Substitutions in a nanobody against holo-[acyl-carrier-protein] synthase

Target, holo-[acyl-carrier-protein] synthase from Dehalococcoides mccartyi: MLYTGTDIIEIRRIKAAQARWGKRFLNRIFTPAELSLCKDRLPSLAARFAAKEAVIKALSLPKNQSYSEIETLNLPDGQPSVNLYGQALAKAITLGIKQISVSLSHCREYAIAMVVAQD

Starting binder, a 126-residue nanobody: QVQLVESGGGLVQAGDSLRLSCAASGRTSSIEFMAWFRQAPGKEREFVAAISWSDGSTYYADSVRGRFTISKDNAKNTVNLRMNSLKSEDTAIYYCAAVQQIRIPGSSILLILYYWGQGTQVTVSS

Predicted complex (target, then binder):
């Protein structure tokens, strides 16, 4: 069985949320490792926000899912890699998921993530 | 390389309780979750319960919620499944699983690796 999720987000929505709520927004959504990786680059942050939404869709996670339990970092070659924690990992285990892949892309205005998981 | 040994299965009557135990040995420091799965004849293996090794949070399949309790003993590297109010549909081979996330060098794929025990039979007669 393949489980798929996709999300697209306007980068300006991330900029607006950061402007309104500052570090509280960033710390609630992103892990320290994601923030260290992305720093203040909005397209990188937006892509990782989209990745969290894509995983939530692929695994049918509840609407109150903690976003910090879905983490997207880089491999040494720069490719994105997803880590799961807590409830997100527990759901993957419930579904018998053995593999998860993520792909990210962005343009000037939008970021997109696609997730494929397989049992 | 994690070795898992289940115990505690057997034949019981509907309504009875039973306690399964699973002892983990080997390289246990990388385990993130322990879980119980079960497989009835002619059916696919299905999730029963899981426990996070780091913070002890528990997760249950809907079919067992309120009747089964998963718990762990970090000192003994064991996980237990207390099964109350057993029904005939709980009849299955119960498997303990240890779960870790790994990466293959050069690949962006996250692997969720399951180490399995041998299974222990639980039979609930009506």
């Amino acid at each position: 069985m393949l489980y798929t999720g996709t999300d697209i987000i306007e980068i300006r929505r991330i900029k607006a949320a950061q402007a309104r709520w500052g570090k509280r927004f960033l710390n609630r959504i992103f892990t320290p490792a994601e923030l260290s990786l992305c720093k203040d680059r909005l397209p990188s942050l937006a892509a990782r926000f989209a990745a969290k939404e894509a995983v939530i869709k692929a695994l049918s996670l509840p609407k109150n899912q903690s976003y910090s339990e879905i983490e997207t970092l880089n491999l040494p070659d720069g490719q994105p890699s997803v880590n799961l924690y807590g409830q997100a990992l527990a759901k993957a285990i419930t579904l018998g998921i053995k593999q998860i892949s993520v792909s990210l892309s962005h343009c000037r205005e939008y970021a997109i993530a696609m997730v494929v998981a397989q049992d | 390389q994690v070795q898992l040994v289940e115990s505690g299965g057997g034949l019981v009557q509907a309504g009875d309780s039973l306690r399964l135990s699973c002892a983990a040995s080997g390289r246990t420091s990388s385990i993130e979750f322990m879980a119980w799965f079960r497989q009835a004849p002619g059916k696919e293996r299905e999730f029963v319960a899981a426990i996070s090794w780091s913070d002890g949070s528990t997760y249950y399949a809907d079919s067992v919620r309120g009747r089964f309790t998963i718990s762990k003993d970090n000192a003994k590297n064991t996980v237990n499944l207390r099964m109350n109010s057993l029904k005939s549909e709980d009849t299955a081979i119960y498997y303990c699983a240890a779960v870790q996330q790994i990466r293959i060098p050069g690949s962006s794929i996250l692997l969720i690796l399951y180490y399995w025990g041998q299974g222990t039979q639980v039979t609930v007669s009506s």

The site combined a target helix, carrying Q87, L89, A90, I93 and T94, with neighbouring loops and strands. The binder gathered F33, F37, F47, Y59 and V99 against the helix, while its CDR3 hydrogen-bonded to the backbone of target V82, L84, I97, K98 and I100. Numbering is sequential along each chain, with no antibody scheme applied.

All structures and binding effects here are model predictions, and experiments might show something different. Each design was made from the running best and compared with it.

1. The first design was E32→Q/F33→L/Q101→E/S108→F. In CDR1, E32 had grazed target L84 and L89, and F33 had rested on target L89, A90 and I93. In CDR3, Q101 had packed on target L84 and L89 and hydrogen-bonded to the L84 backbone, while S108 had only brushed the target around P80. Together, these substitutions sharply lowered predicted affinity, and no reliable pose emerged. Shrinking the ring at 33 or losing the amide donor at 101 could have been responsible, but neither was tested alone.

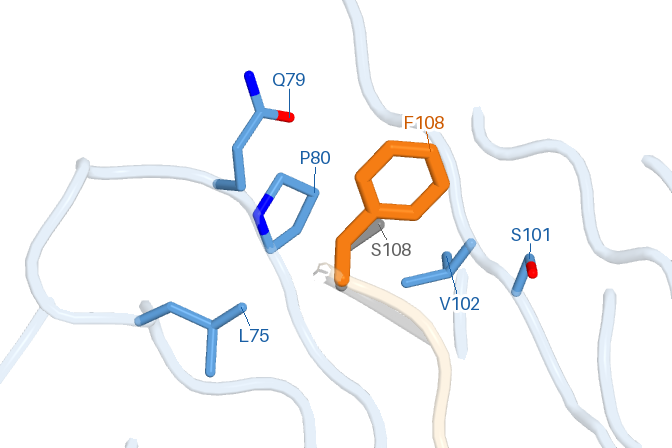
Binder S108→F near target L75, Q79, P80 and V102, with the old side chain gray, the new one orange and target residues blue. The close-ups each come from a single predicted structure, whose polar contacts are dashed; the description keeps to bonds found in a majority of the models.

2. Next came V99→T/Y114→W, both in CDR3. V99 had touched target I93, and Y114 had lain against target I93, G96 and I97, with a hydrogen bond to the I97 backbone. The mutant's predicted binding was diminished. T99 still reached I93, and W114 kept the hydrogen bond but traded packing on I97 for target K98. Binder I112 gained contact with target I93, while binder F37 and F47 lost it and binder Y59 left target Q87. The larger indole may have shifted the framework off the helix.

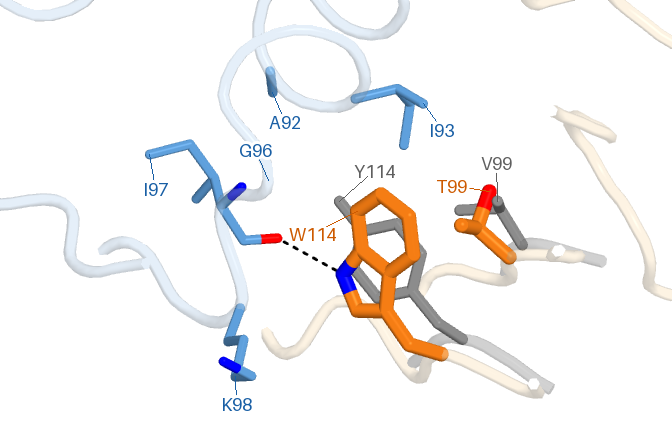
Binder Y114→W and V99→T beside target I93, G96, I97 and K98.

3. I112→R changed a CDR3 residue that had packed on target I97 and K98 and paired backbone to backbone with K98. The substitution greatly weakened predicted binding and left the binder without a dependable placement. Isoleucine is compact, nonpolar and well suited to a strand, so a long, charged side chain probably could not fit into its largely hydrophobic surroundings.

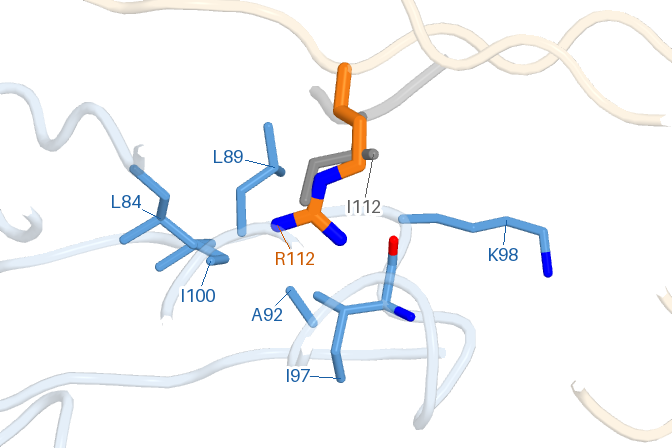
Binder I112→R, laid onto the earlier pose, among target L84, L89, I97, K98 and I100.

4. R103→H/S107→L/L110→F/I112→L lay entirely in CDR3. R103 had hydrogen-bonded to target N83 and the V82 backbone, and S107 had grazed target L75. L110 and I112 had each supplied packing and backbone pairing, at target I100 and K98 respectively. The predicted effect was strongly unfavorable, and the complex could not be modelled with confidence. Positions 110 and 112 stayed hydrophobic, so side-chain shape may have mattered there, although the other substitutions could equally have done the damage.

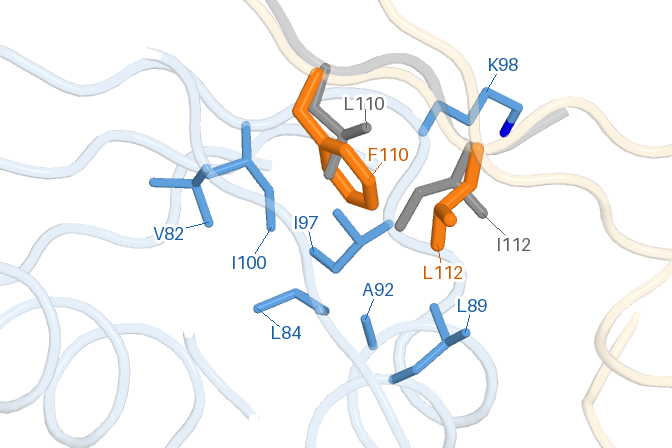
Binder L110→F and I112→L near target V82, L84, I97, K98 and I100.

5. R103→H/S107→N/L111→I/I112→S again replaced the arginine bonded to target V82 and N83, the serine near target L75 and the isoleucine on target I97 and K98. L111 had leaned on target Q99. This combination cut predicted affinity severely and gave no trustworthy pose. Serine would have removed most of the nonpolar surface at 112, a plausible cause that could not be separated from the rest.

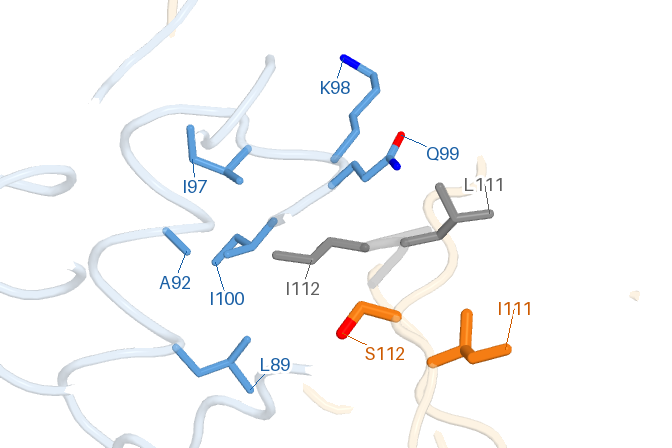
Binder I112→S and L111→I beside target I97, K98, Q99 and I100.

6. F33→Y added a hydroxyl to the CDR1 ring that had sat on target L89, A90 and I93. In this mutant, computed binding was greatly diminished. Y33 made a hydrogen bond to the backbone of target G86 and kept L89 and I93, but no longer packed on A90. Accommodating the hydroxyl may have moved the ring, and the new bond apparently did not repay the lost packing or the cost of pulling a polar group out of water.

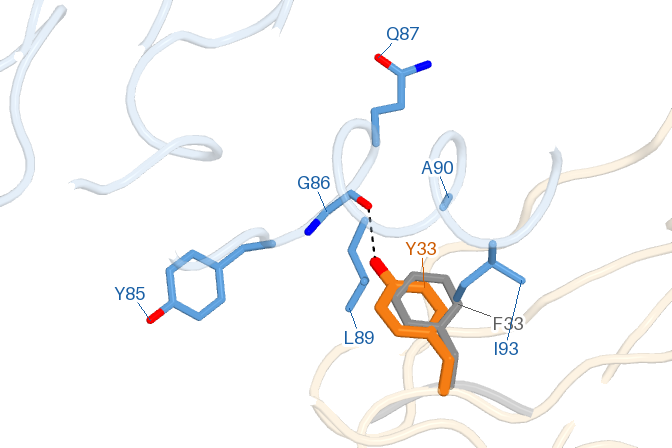
Binder F33→Y beside target G86, L89, A90 and I93.

7. In V99→Y/S107→I, the old valine had contacted target I93 and the old serine had barely reached target L75. The pair was predicted to weaken binding heavily, with no clear docking arrangement. Several binder residues already surrounded target I93, so there was probably little room for a tyrosine, though a contribution from I107 could not be excluded.

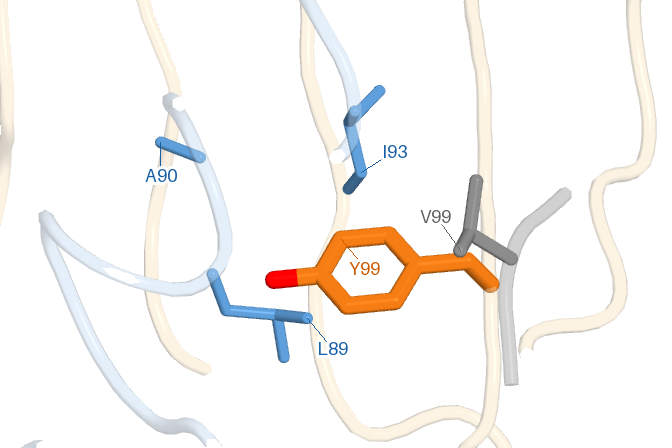
Binder V99→Y facing target L89, A90 and I93.

8. F33→Y/R103→N/I109→T/L111→I replaced the ring on target L89, A90 and I93, the arginine bonded to target V82 and N83, an isoleucine skimming target Q99 to S101, and the leucine on target Q99. The predicted net effect was about nil. Y33 again gained target G86 and lost A90, and I111 stayed on Q99. N103 packed on target L75 and hydrogen-bonded to target S81 and N83, while T109 bonded to target S101. Binder G106 also formed a backbone hydrogen bond to target D77, and binder S108 packed and paired with target V102. Since F33→Y alone had been so costly, the CDR3 substitutions as a group seemed to compensate.

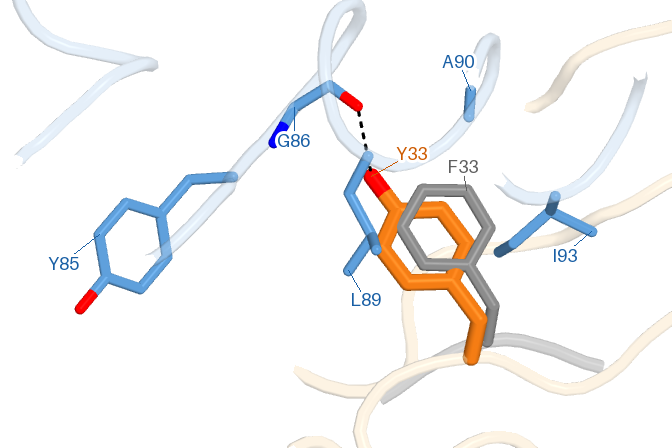
Binder F33→Y next to target Y85, G86, L89, A90 and I93.

9. For E32→K/S107→G/L111→I/I112→V, the outgoing E32 and S107 had been marginal, near target L84/L89 and L75 respectively. L111 had touched target Q99, and I112 had covered target I97 and K98. These substitutions lowered predicted affinity. K32 packed on target L89, G107 grazed target S101 and I111 held Q99. V112 kept its contacts with K98 but lost I97, as might be expected from a shorter side chain. Binder Q101 also stopped packing on target L84 and L89, so either loss may have counted.

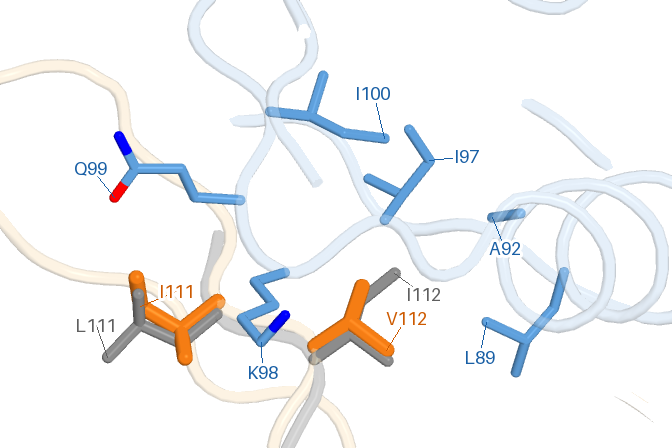
Binder I112→V and L111→I near target I97, K98, Q99 and I100.

10. F33→Y/S107→E changed the phenylalanine on target L89, A90 and I93 and the serine at the edge of target L75. The mutant's modelled binding was much reduced. Y33 once more exchanged A90 packing for the target G86 bond, and E107 remained peripheral. Binder S108 gained packing and a hydrogen bond at target P80, plus backbone pairing with target V102. Those additions were evidently not enough to offset the tyrosine and any cost of the glutamate.

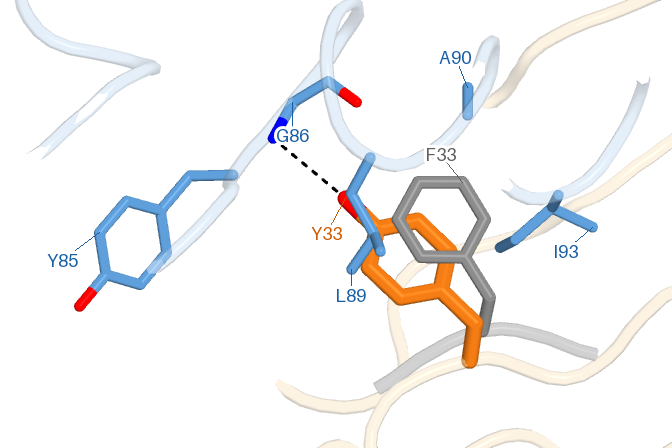
Binder F33→Y among target G86, L89, A90 and I93.

11. In A35→N/S108→N/I112→P/Y114→L, A35 of CDR1 had just reached target I93, and S108 had brushed the target near P80. I112 and Y114 had packed around target I97 and bonded to the backbone of target K98 and I97 respectively. The set was predicted to weaken binding drastically, and no convincing pose remained. Proline has no backbone NH for strand pairing and leucine has no hydroxyl, so both were suspects, as was a polar asparagine beside I93.

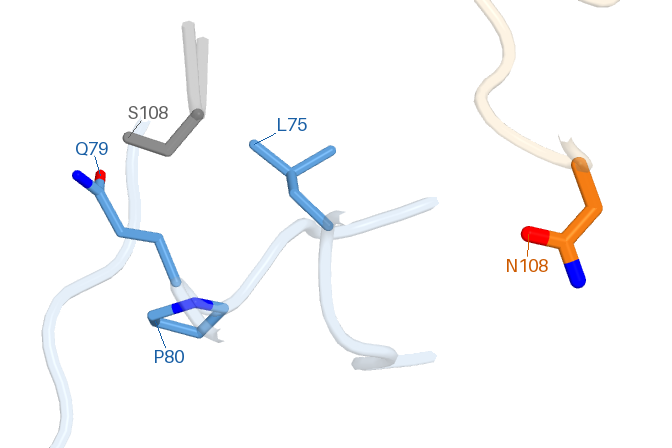
Binder S108→N, laid onto the earlier pose, near target L75, Q79 and P80.

12. S108→V/Y114→W replaced the serine hovering near target Q79 and P80 and the tyrosine on target I93, G96 and I97. The prediction was very unfavorable. V108 packed on target Q79, and binder R103 picked up target L75. W114 retained the I97 backbone bond but lost its packing on I97, and binder F47 came off target I93. Both losses had also appeared in design 2, which pointed to the tryptophan without proving it responsible.

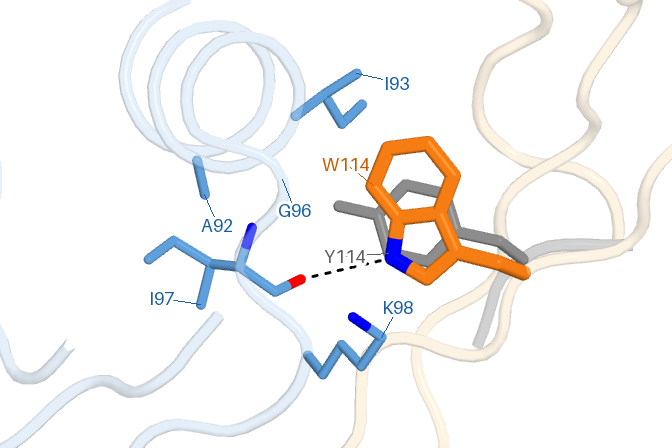
Binder Y114→W against target I93, G96, I97 and K98.

13. L110→K/I112→D put charges in place of the residues that had packed and paired with target I100 and K98. Doing so lowered predicted affinity steeply, and the binder could not be placed reliably. An aspartate near a target lysine might look attractive, but these positions probably faced inward, where burying a charge is expensive.

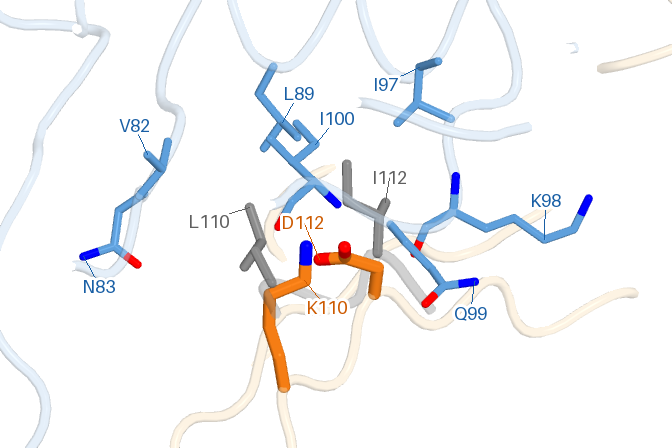
Binder L110→K and I112→D, laid onto the earlier pose, near target V82, I97, K98 and I100.

14. I109→H altered a CDR3 residue that had made only glancing contact with target Q99, I100 and S101. Predicted binding in this mutant was essentially preserved. H109 packed on Q99 and hydrogen-bonded to S101, but an exposed hydrogen bond may do little more than replace one to water. The starting design remained the running best.

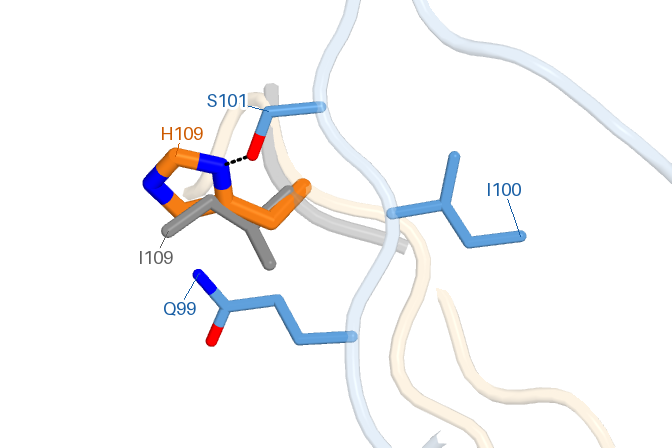
Binder I109→H beside target Q99, I100 and S101.

15. In S29→D/L111→R, S29 of CDR1 had made no lasting target contact, and L111 had packed on target Q99. The pair improved predicted binding and became the running best. R111 hydrogen-bonded to Q99, while D29 stayed clear of the target. Side chains alternate faces along a strand, so 111 probably pointed away from the packing at 110 and 112, where a charge could stay solvated. The aspartate's share of the gain was not isolated.

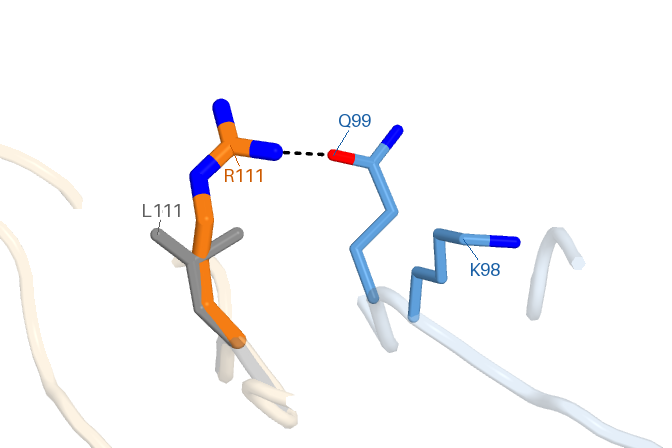
Binder L111→R near target K98 and Q99.

16. R103→N, made on top of S29→D/L111→R, shortened the side chain that had bonded to target N83 and the V82 backbone. The predicted effect was strongly favorable, and this became the running best. N103 kept both bonds, added one to target S81, and packed on target L75 and S81. Binder G106 bonded through its backbone to target D77, and binder S108 packed on target P80 and paired with target V102. The compact amide probably let the loop settle closer, which would also help explain the compensation in design 8.

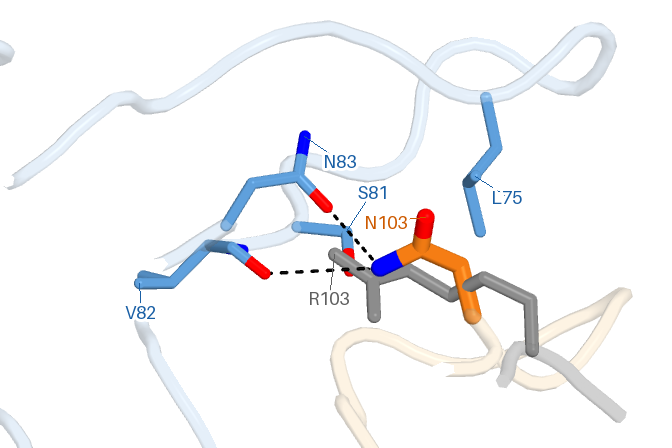
Binder R103→N among target L75, S81, V82 and N83.

17. In T28→I/S52→D/S107→T/L113→T, the residues at 28 (CDR1), 52 (CDR2) and 113 (CDR3) had held no consistent target contact, and S107 had skimmed target L75, D77, Q79 and P80. These substitutions raised predicted affinity and were kept. D52 just reached target G86, T107 stayed marginal, I28 and T113 remained off the interface, and binder S108 lost its packing on target P80. The contacts did not explain the gain.

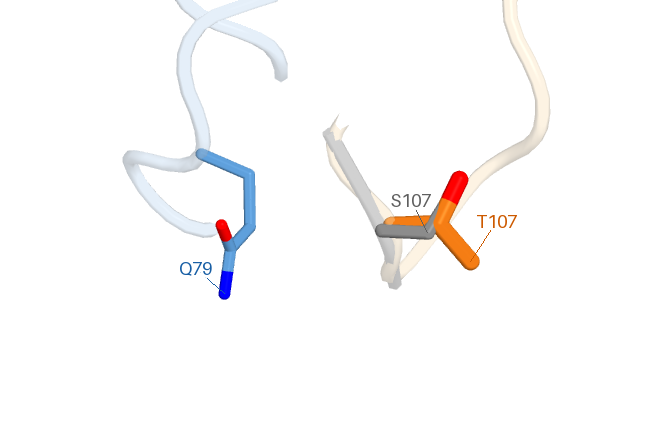
Binder S107→T near target Q79.

Design 17 was the best overall, with a confidently modelled interface and far better predicted binding than the start. It carried T28→I/S29→D/S52→D/R103→N/S107→T/L111→R/L113→T.

Final binder: QVQLVESGGGLVQAGDSLRLSCAASGRIDSIEFMAWFRQAPGKEREFVAAIDWSDGSTYYADSVRGRFTISKDNAKNTVNLRMNSLKSEDTAIYYCAAVQQINIPGTSILRITYYWGQGTQVTVSS

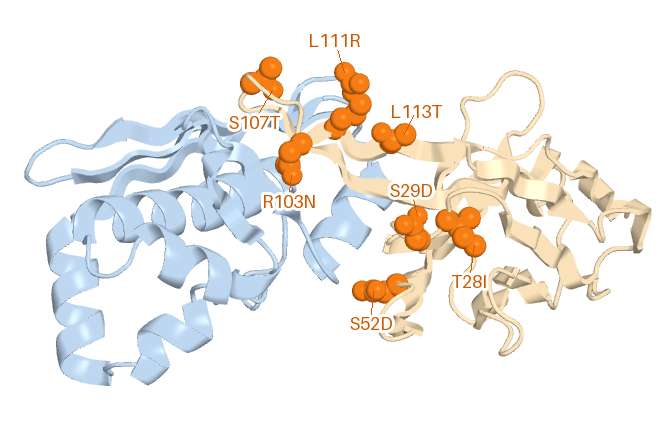
The whole final complex, with the target pale blue, the binder pale orange and side chains that differ from the start as orange spheres.

On the helix, the predictions favored nonpolar packing around target L89, A90 and I93. That meant phenylalanine at binder 33 and a compact valine at 99, supported by F37, F47 and Y59, which were never varied. Binder Y114 and Q101 flanked this patch, combining packing with hydrogen bonds to the backbone of target I97 and L84.

Along the strands, they favored backbone pairing from binder 108, 110 and 112 to target V102, I100 and K98, with hydrophobic L110 and I112 retained. The clearest single gain came from a short amide at binder 103, bonding to target S81, V82 and N83. Binder 109 and 111 tolerated polar side chains, although the R111 bond to target Q99 was not among the final model's steady contacts.

The predictions argued most directly against tyrosine at binder 33 and arginine at 112. Every other replacement at 112, as well as tryptophan at 114, tyrosine at 99 and lysine at 110, also fared poorly, but only in combinations. Extra hydrogen bonds were no guarantee of a predicted gain, especially when they came at the expense of existing packing.